Biochemist: The target is 6-carboxy-5,6,7,8-tetrahydropterin synthase from Cellvibrionales, and the binder is a nanobody. Residues are numbered straight along each chain.
Target sequence: MSSLITIEVNKEDMKFSAAHFTIFSATERERLHGHNFRVSMSISSPANRNGLAFSYKILKDKMRALCDELDEYTLLPAQSQYLALKHEGDAIVAHFNGETLWFAKSDCKLLPIPNTTVEAFATYLLDRFLHDDDFVSRYDIAQVEMKVSSGPGQWGSCIWREASDI
Starting nanobody: QVQLVEYGGGSVQAGGYLRLSCVASGSTIRSYAMGWYRQAPGKERELVASIGAFGYATYADSVKGRFTISRDNAKNTVYLQMNSLKPEDTAVYYCAAGKYYPSDYDYWGQGTQVTVSS

The predicted pose of the binder on its target:
Amino acid sequence: MSSLITIEVNKEDMKFSAAHFTIFSATERERLHGHNFRVSMSISSPANRNGLAFSYKILKDKMRALCDELDEYTLLPAQSQYLALKHEGDAIVAHFNGETLWFAKSDCKLLPIPNTTVEAFATYLLDRFLHDDDFVSRYDIAQVEMKVSSGPGQWGSCIWREASDI
Amino acid sequence: QVQLVEYGGGSVQAGGYLRLSCVASGSTIRSYAMGWYRQAPGKERELVASIGAFGYATYADSVKGRFTISRDNAKNTVYLQMNSLKPEDTAVYYCAAGKYYPSDYDYWGQGTQVTVSS
């Protein structure tokens, strides 16, 4: 069992302010509201590798760019089974349980997630980070954890670990 | 030591549909980024769709809205649903897998022919 060496990055500017609502069922959702979501990332490699030889600036810049993509938007879950989203001219029209919500298209980001929860944000950001470029292979990274918080005491997380050959 | 085998290719008329599957063996694909490439005669191979380990998908502009990539990690399989097929979709389609970013794919299938007649 190998020991992991880990760098945790939790900078004040790794955040995004966004409006959202969690959907609980076909008939229940939160009202539209906002949070200052905070993001934390941990990158790990086994102690017998040279996988953490990179500038922290590179990591911070990548995470800030991902946060900027979400910052100051209303975030909507394009893969929800309960929220129907339709483009109509310059608007996004959302239908939920007989209700209709209208948003300016320029105020919205439709994310490929089933619900706008902190754990879904963590999963989305992690998948984007892994897909962005060859960072993980370049620095021989074995594990990445992404965490998102909407406030004290509430975190969602997602962990990627490199595949083992069978 | 990941082996990839594509299934589901064939001939269809324009406007038709096909579903390709890519079955992996030798290792789980759970942590892999997966992709579909295609190559038509006389053209360079191009990325058609990719899907991250957790389902984030991207598409070439030429197939957006018509093609859907998906994965089923329990079956160790990746799919490409191809709707509203056009003659320009005619190509050999390749499944590929990489640990990280799609452009660094380490493993490739042998390819499956898709032919769309006008």
No laboratory binding data stand behind any of this; the structures and the effects of every replacement are computed. First, F54L in CDR2 with Y101W in CDR3: in which direction should affinity shift?

Structural biologist: Downward, and by a large margin, in the predictions. In the parent, F54 packs on the target's T123, L126, D127, C158 and W160, while Y101 lies against H131 and D132 to D134. The variant has no reliable modelled pose. Leucine lacks phenylalanine's flat ring, which may matter in that pocket, but the pair can't be separated. The parent stays.

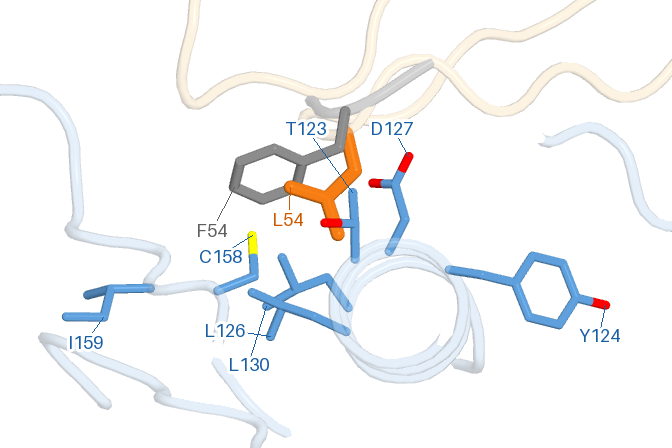
Close-up of F54L laid onto the parent's pose, with the old side chain gray, the new one orange and target residues including T123, L126, D127 and C158 blue. In every panel, a dashed line is a polar contact in that particular model; the text counts only contacts that most of the models share.

Biochemist: Imagine a binder that differs from the parent only by A53F in CDR2 and Y100N in CDR3. How would its affinity compare?

Structural biologist: Much lower than the parent's, as predicted. A53 offers only a backbone hydrogen bond to D127, whereas Y100 packs on V136, S137 and W160. The model loses its confident placement. Asparagine is smaller and more polar than tyrosine, so poorer packing at 100 is a plausible cause, though A53F could contribute. The parent is unchanged.

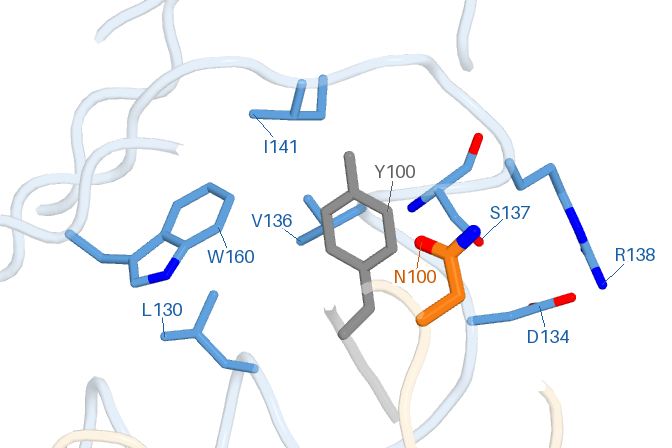
Close-up of Y100N laid onto the parent's pose, with target residues including V136, S137 and W160.

Biochemist: I'm deciding whether to order the variant with A53D and Y56D, both in CDR2. Better or worse than the parent?

Structural biologist: Worse, with a large predicted drop. Both residues give backbone hydrogen bonds to D127, and Y56 also packs on Y124, D127 and R128. No dependable arrangement survives in the model. Two new negative charges beside the target's own D127 probably repel it. The parent carries on.

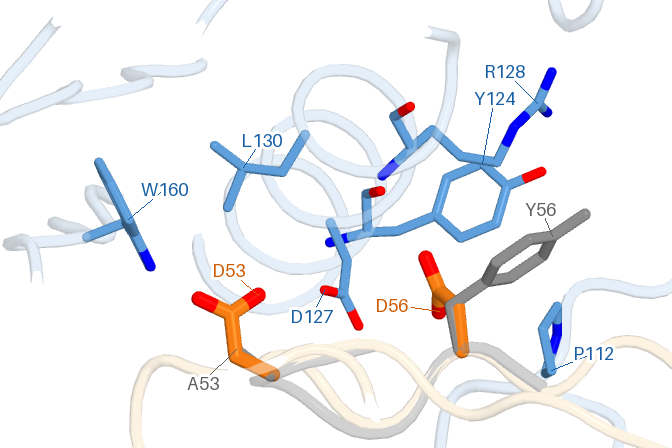
Close-up of Y56D and A53D laid onto the parent's pose, with target residues including Y124, D127 and R128.

Biochemist: Is the binder improved by G26I in CDR1, Y56F in CDR2 and K99V in CDR3?

Structural biologist: It appears not; predicted binding is far worse. G26 and K99 make only marginal contact, with D165 and W160 respectively, while Y56 has the D127 hydrogen bond and the packing just described. The variant's pose is uncertain. Y56F keeps the ring and loses only the hydroxyl, so the contacts don't show which replacement does the damage. The parent stands.

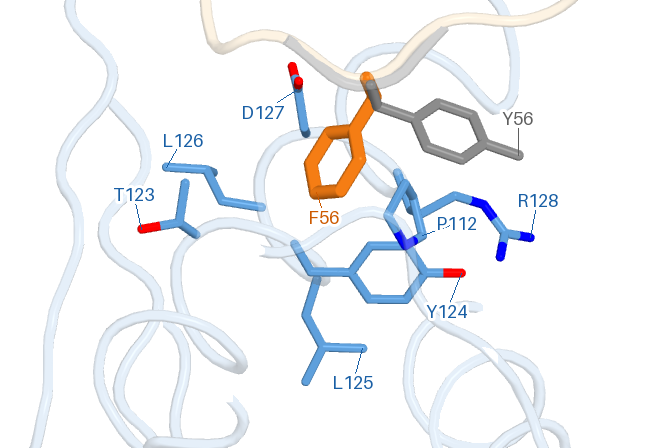
Close-up of Y56F laid onto the parent's pose, with target residues including Y124, D127 and R128.

Biochemist: Next, two CDR1 replacements, S27N and S31G. Which way does affinity move?

Structural biologist: Sharply downward, by prediction. S27 only grazes S164 and D165. S31 does more: its backbone hydrogen-bonds to W160, and its side chain packs on W160 and hydrogen-bonds to the backbone of R161. Glycine has no side chain to do either job, a likely reason the modelled pose falls apart, though S27N came along too. The parent is kept.

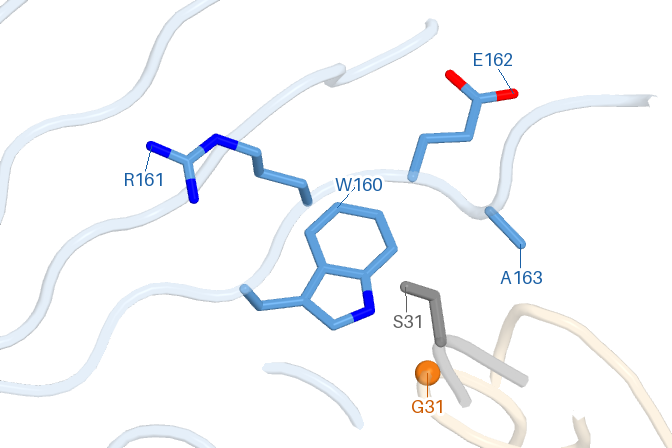
Close-up of S31G, with target residues W160, R161, E162 and A163.

Biochemist: Picture the parent with A53F again, this time alongside Y101N in CDR3. How does its affinity compare?

Structural biologist: Higher than the parent's, according to the predictions. F53 keeps the backbone hydrogen bond to D127 and adds packing on L130 and W160. N101 gives up Y101's packing on H131 and D132 to D134, but its side chain hydrogen-bonds to the backbone of D133. S31 loses its backbone bond to W160. The new aromatic surface at 53 may outweigh that, though the two replacements aren't tested apart. This variant becomes the parent.

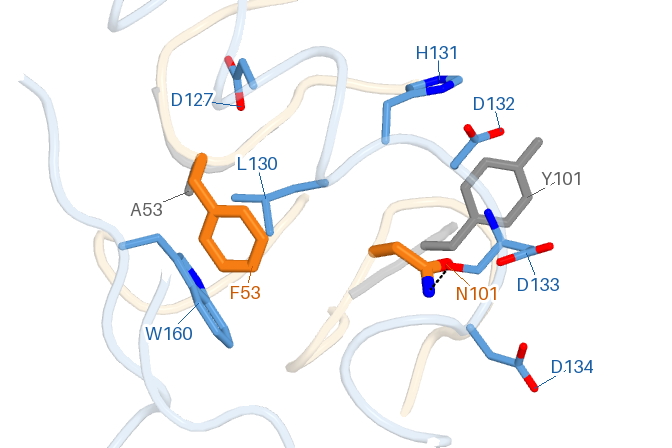
Close-up of Y101N and A53F, with target residues including L130, H131, D133 and W160.

Biochemist: Would you order the variant with S31N in CDR1 plus F54W and G55R in CDR2? Is it better or worse than this new parent?

Structural biologist: Better; binding is predicted to improve. N31 regains the backbone bond to W160 and the side-chain bond to R161's backbone, in place of S31's packing on A163. W54 leaves L126, C158 and W160 for I113, P114, A120 and Y124, still touching T123 and D127. F53 now reaches T123, L126 and D127. R55 keeps G55's backbone bond to D127, adds a hydrogen bond to Q79 and packs on P112 and P114. Larger side chains probably cover more of the target, but credit is shared. These three carry forward.

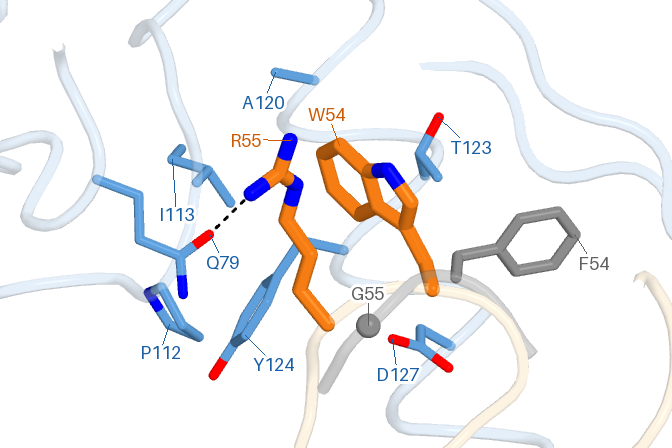
Close-up of F54W and G55R, with target residues including Q79, I113, A120 and Y124.

Biochemist: Is the parent improved by Y105F and D106Q, near the end of CDR3?

Structural biologist: It appears so, in the predictions, yet neither position steadily touches the target before or after. Elsewhere, G52 gains a backbone hydrogen bond to H131 and N101 gains one from its side chain to L130's backbone, while T58 and P102 stop packing on H131. Those small changes don't clearly explain the gain. Both replacements join the parent.

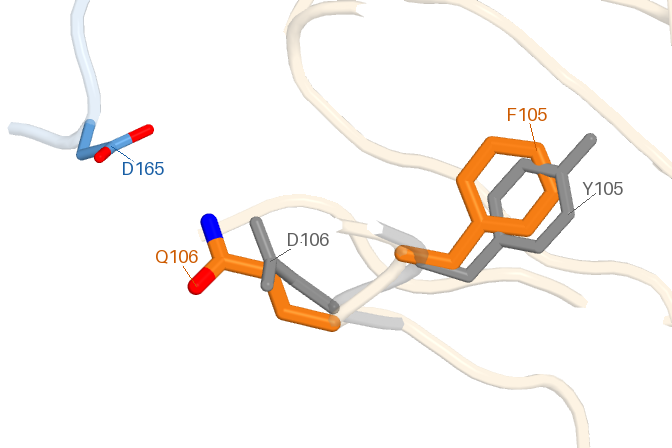
Close-up of D106Q and Y105F, with target residue D165.

Biochemist: Predict the direction for I51T in CDR2 with K99N in CDR3.

Structural biologist: Downward, and strongly. I51 only brushes H131, but K99 now forms salt bridges with D140 and E162. The variant's predicted placement isn't trustworthy. Asparagine carries no charge, so it can't replace those salt bridges, which is the likelier problem, though I51T isn't ruled out. The parent stays.

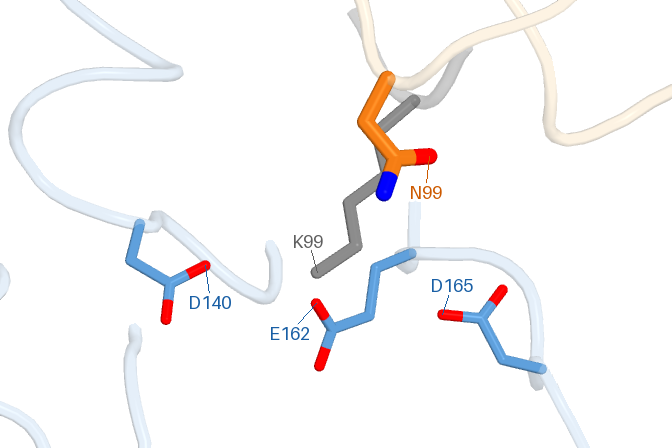
Close-up of K99N laid onto the parent's pose, with target residues D140, E162 and D165.

Biochemist: Suppose the only differences are F53I and N101P. How does affinity compare with the parent's?

Structural biologist: Far lower, by prediction. F53 packs on T123, L126, D127, L130, C158 and W160; I53 keeps only the backbone bond to D127. P101 packs on D133 but loses N101's side-chain bonds to the backbones of L130 and D133. The whole pose shifts: N31 loses its bonds to W160 and R161, while W54 picks up L126 and C158. Isoleucine has no aromatic ring to fill the site, a probable factor alongside the proline. The parent remains.

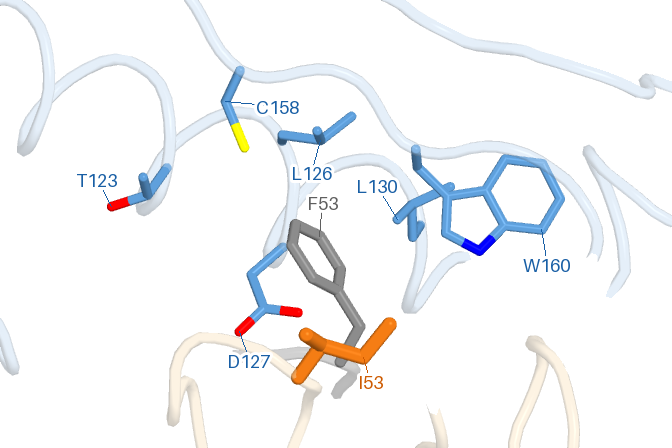
Close-up of F53I, with target residues including L126, D127, L130 and W160.

Biochemist: And if I were ordering F53W with Y107F, the latter in CDR3?

Structural biologist: Worse than the parent, in the predictions, though not drastically. W53 still packs on T123, L126, D127, C158 and W160, but loses L130 and the backbone bond to D127. Position 107 has no steady target contact either way. Tryptophan keeps an aromatic surface but is bulkier, so it may fit less well here. The parent is retained.

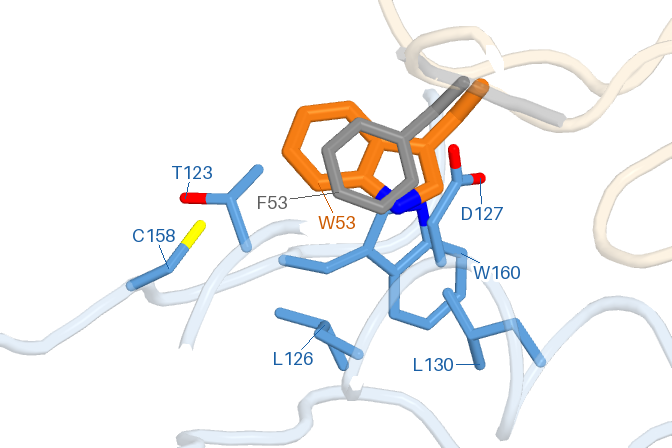
Close-up of F53W, with target residues including L126, D127, L130 and W160.

Biochemist: Is the parent improved by W54F and Q106D, which restore the starting residues at both positions?

Structural biologist: It appears not; predicted binding is much worse. F54 turns back to T123, L126, D127 and C158, abandoning I113, P114, A120 and Y124. N31's bonds to W160 and R161 also vanish, as does G52's to H131. The smaller ring probably covers less of the target. Position 106 touches nothing steadily, so its share is unclear. The parent holds.

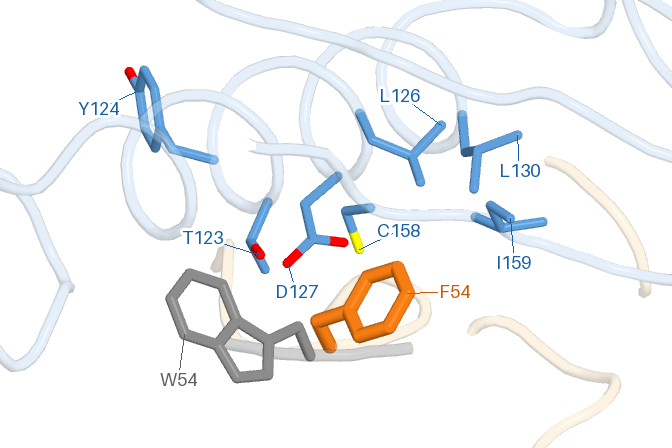
Close-up of W54F, with target residues including T123, L126, D127 and C158.

Biochemist: Which direction for F53L and R55L in CDR2 with S103F in CDR3?

Structural biologist: Downward by a wide margin, as modelled, with no settled pose. The parent's F53 packing is at stake, as are R55's hydrogen bond to Q79 and S103's to S137. Leucine and phenylalanine can't make those side-chain hydrogen bonds, a reasonable partial explanation, but three replacements together leave the blame open. No change to the parent.

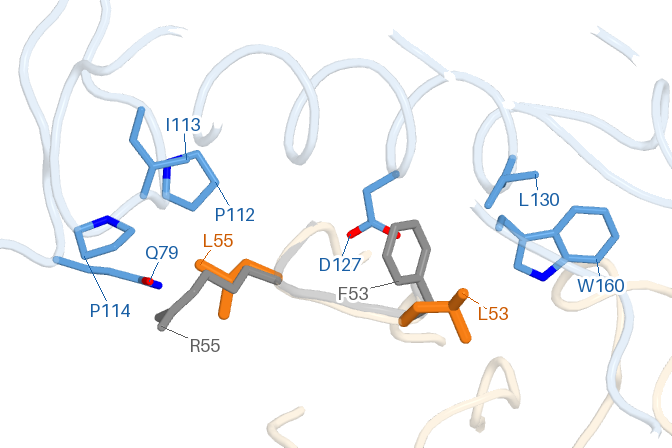
Close-up of F53L and R55L, with target residues including Q79, P112, P114 and W160.

Biochemist: Take the parent with just N31E and N101Y. What happens to its affinity?

Structural biologist: It's expected to be far lower. N31 bonds to W160 and R161; N101 bonds to the backbones of L130 and D133 and packs on H131. The model can't place this variant confidently. Glutamate swaps a neutral amide for a negative charge, which may disturb the CDR1 contacts. Y101 is the starting residue, but the surroundings have since changed, so neither replacement can be singled out. The parent continues.

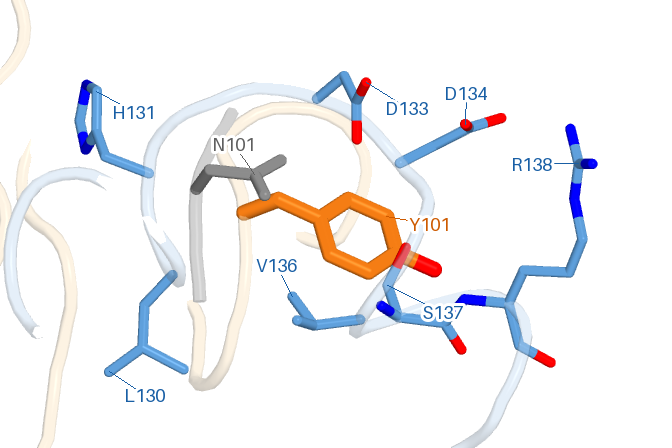
Close-up of N101Y laid onto the parent's pose, with target residues including L130, H131 and D133.

Biochemist: Should I order S27T, F53I and Y107F together? Better or worse?

Structural biologist: Worse, and heavily so in the predictions. Positions 27 and 107 have no steady target contact before or after. I53 again keeps its backbone bond to D127 but loses all of F53's packing, and N31's bonds to W160 and R161 disappear, along with W54's contact with A120. The lost aromatic ring is the most likely cause. The parent is unaltered.

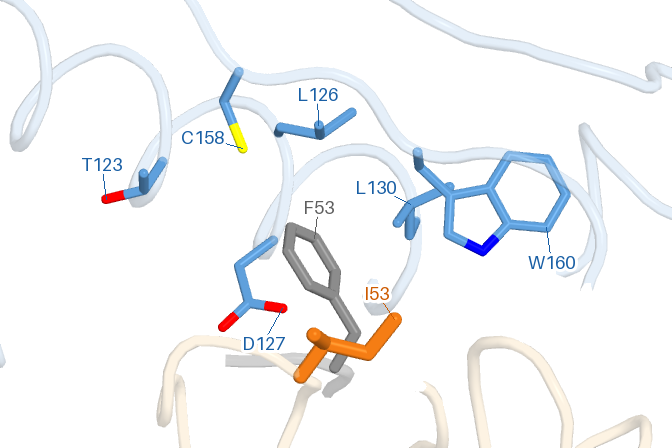
Close-up of F53I, with target residues including T123, L126, C158 and W160.

Biochemist: Do N31D in CDR1 and S50H and W54R in CDR2 improve the parent?

Structural biologist: It appears not; the predicted loss is large and the pose unreliable. N31's bonds, S50's hydrogen bond to H131 and W54's broad packing are all put at risk. Arginine brings a positive charge where tryptophan lies against I113, P114 and A120, probably a poor exchange, but the trio can't be untangled. The parent stays put.

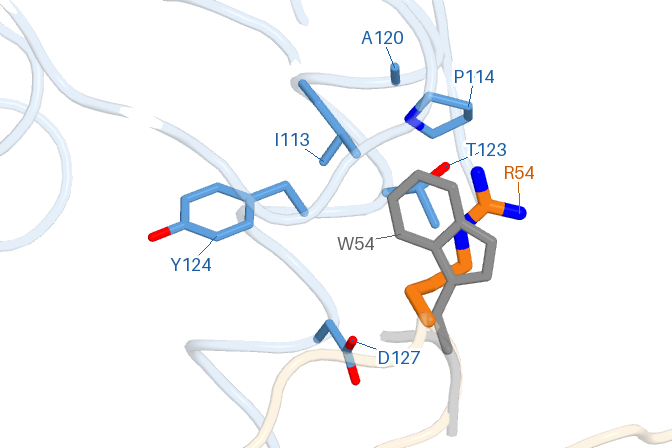
Close-up of W54R laid onto the parent's pose, with target residues including I113, P114, A120 and Y124.

Biochemist: What direction do N101D, P102E and Y107S, all in CDR3, push affinity?

Structural biologist: Steeply downward, by prediction, with no convincing pose. N101 hydrogen-bonds to the backbones of L130 and D133, P102 merely skims H131, and Y107 has no steady contact. Two added negative charges near the target's D133 probably cause repulsion, though Y107S may also matter. The parent survives.

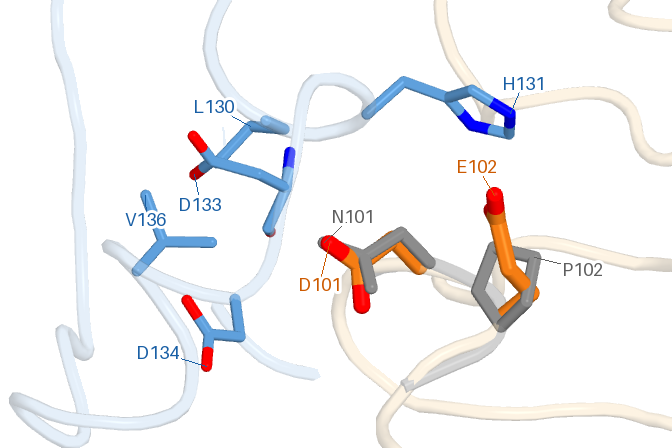
Close-up of N101D and P102E laid onto the parent's pose, with target residues including L130, H131 and D133.

Biochemist: Consider the parent with only S27G and Y56K changed. Is its affinity higher or lower?

Structural biologist: Much lower, in the predictions, and the pose is lost. S27 has no steady contact, while Y56 makes a backbone bond to D127 and packs on D127, R128 and H131. Lysine has no ring to pack and puts a positive charge near R128, a likely drawback, though S27G isn't excluded. The parent is not replaced.

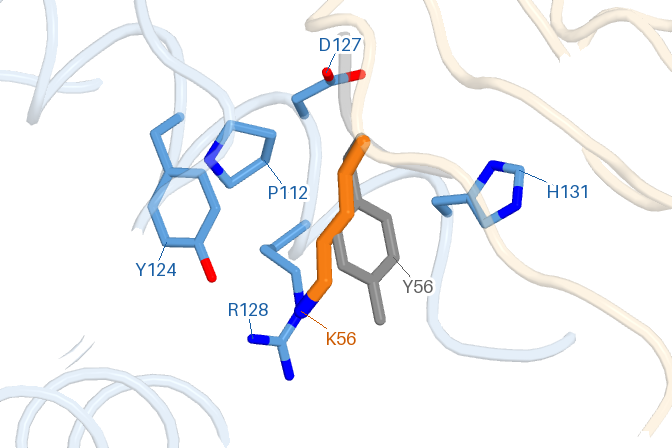
Close-up of Y56K laid onto the parent's pose, with target residues including D127, R128 and H131.

Biochemist: So which design finishes best overall?

Structural biologist: The one carrying S31N, A53F, F54W, G55R, Y101N, Y105F and D106Q, predicted to bind far better than the starting nanobody.
Final nanobody: QVQLVEYGGGSVQAGGYLRLSCVASGSTIRNYAMGWYRQAPGKERELVASIGFWRYATYADSVKGRFTISRDNAKNTVYLQMNSLKPEDTAVYYCAAGKYNPSDFQYWGQGTQVTVSS

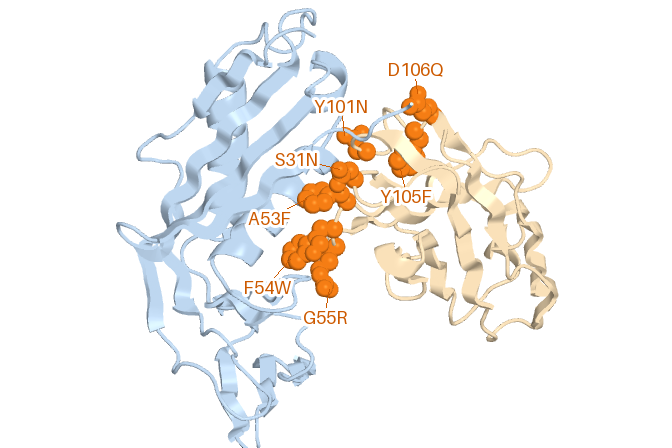
The whole final complex, with the target pale blue, the binder pale orange and the side chains that differ from the start as orange spheres.

Biochemist: What does this target want from a binder?

Structural biologist: The predictions favor an aromatic CDR2 centered on the target's D127. Position 53 wants phenylalanine: isoleucine loses its packing, and tryptophan fares worse, though less badly. Position 54 favors tryptophan against I113, P114 and A120, and arginine at 55 can reach Q79. Keep Y56; phenylalanine, aspartate and lysine all fail there, though always in company.

In CDR1, asparagine at 31 suits W160 and R161, while variants with glycine, aspartate or glutamate there do poorly. In CDR3, keep K99 for D140 and E162, Y100 for packing around V136 and W160, and N101 for the backbones of L130 and D133. S50 and S103 offer useful small hydrogen-bonding side chains.

Avoid acidic residues near D127 and D133, and avoid trading aromatic packing for aliphatic or charged side chains. Most replacements were tested together, so these are leanings, not proofs. The benefit seen with Y105F and D106Q remains unexplained by contacts.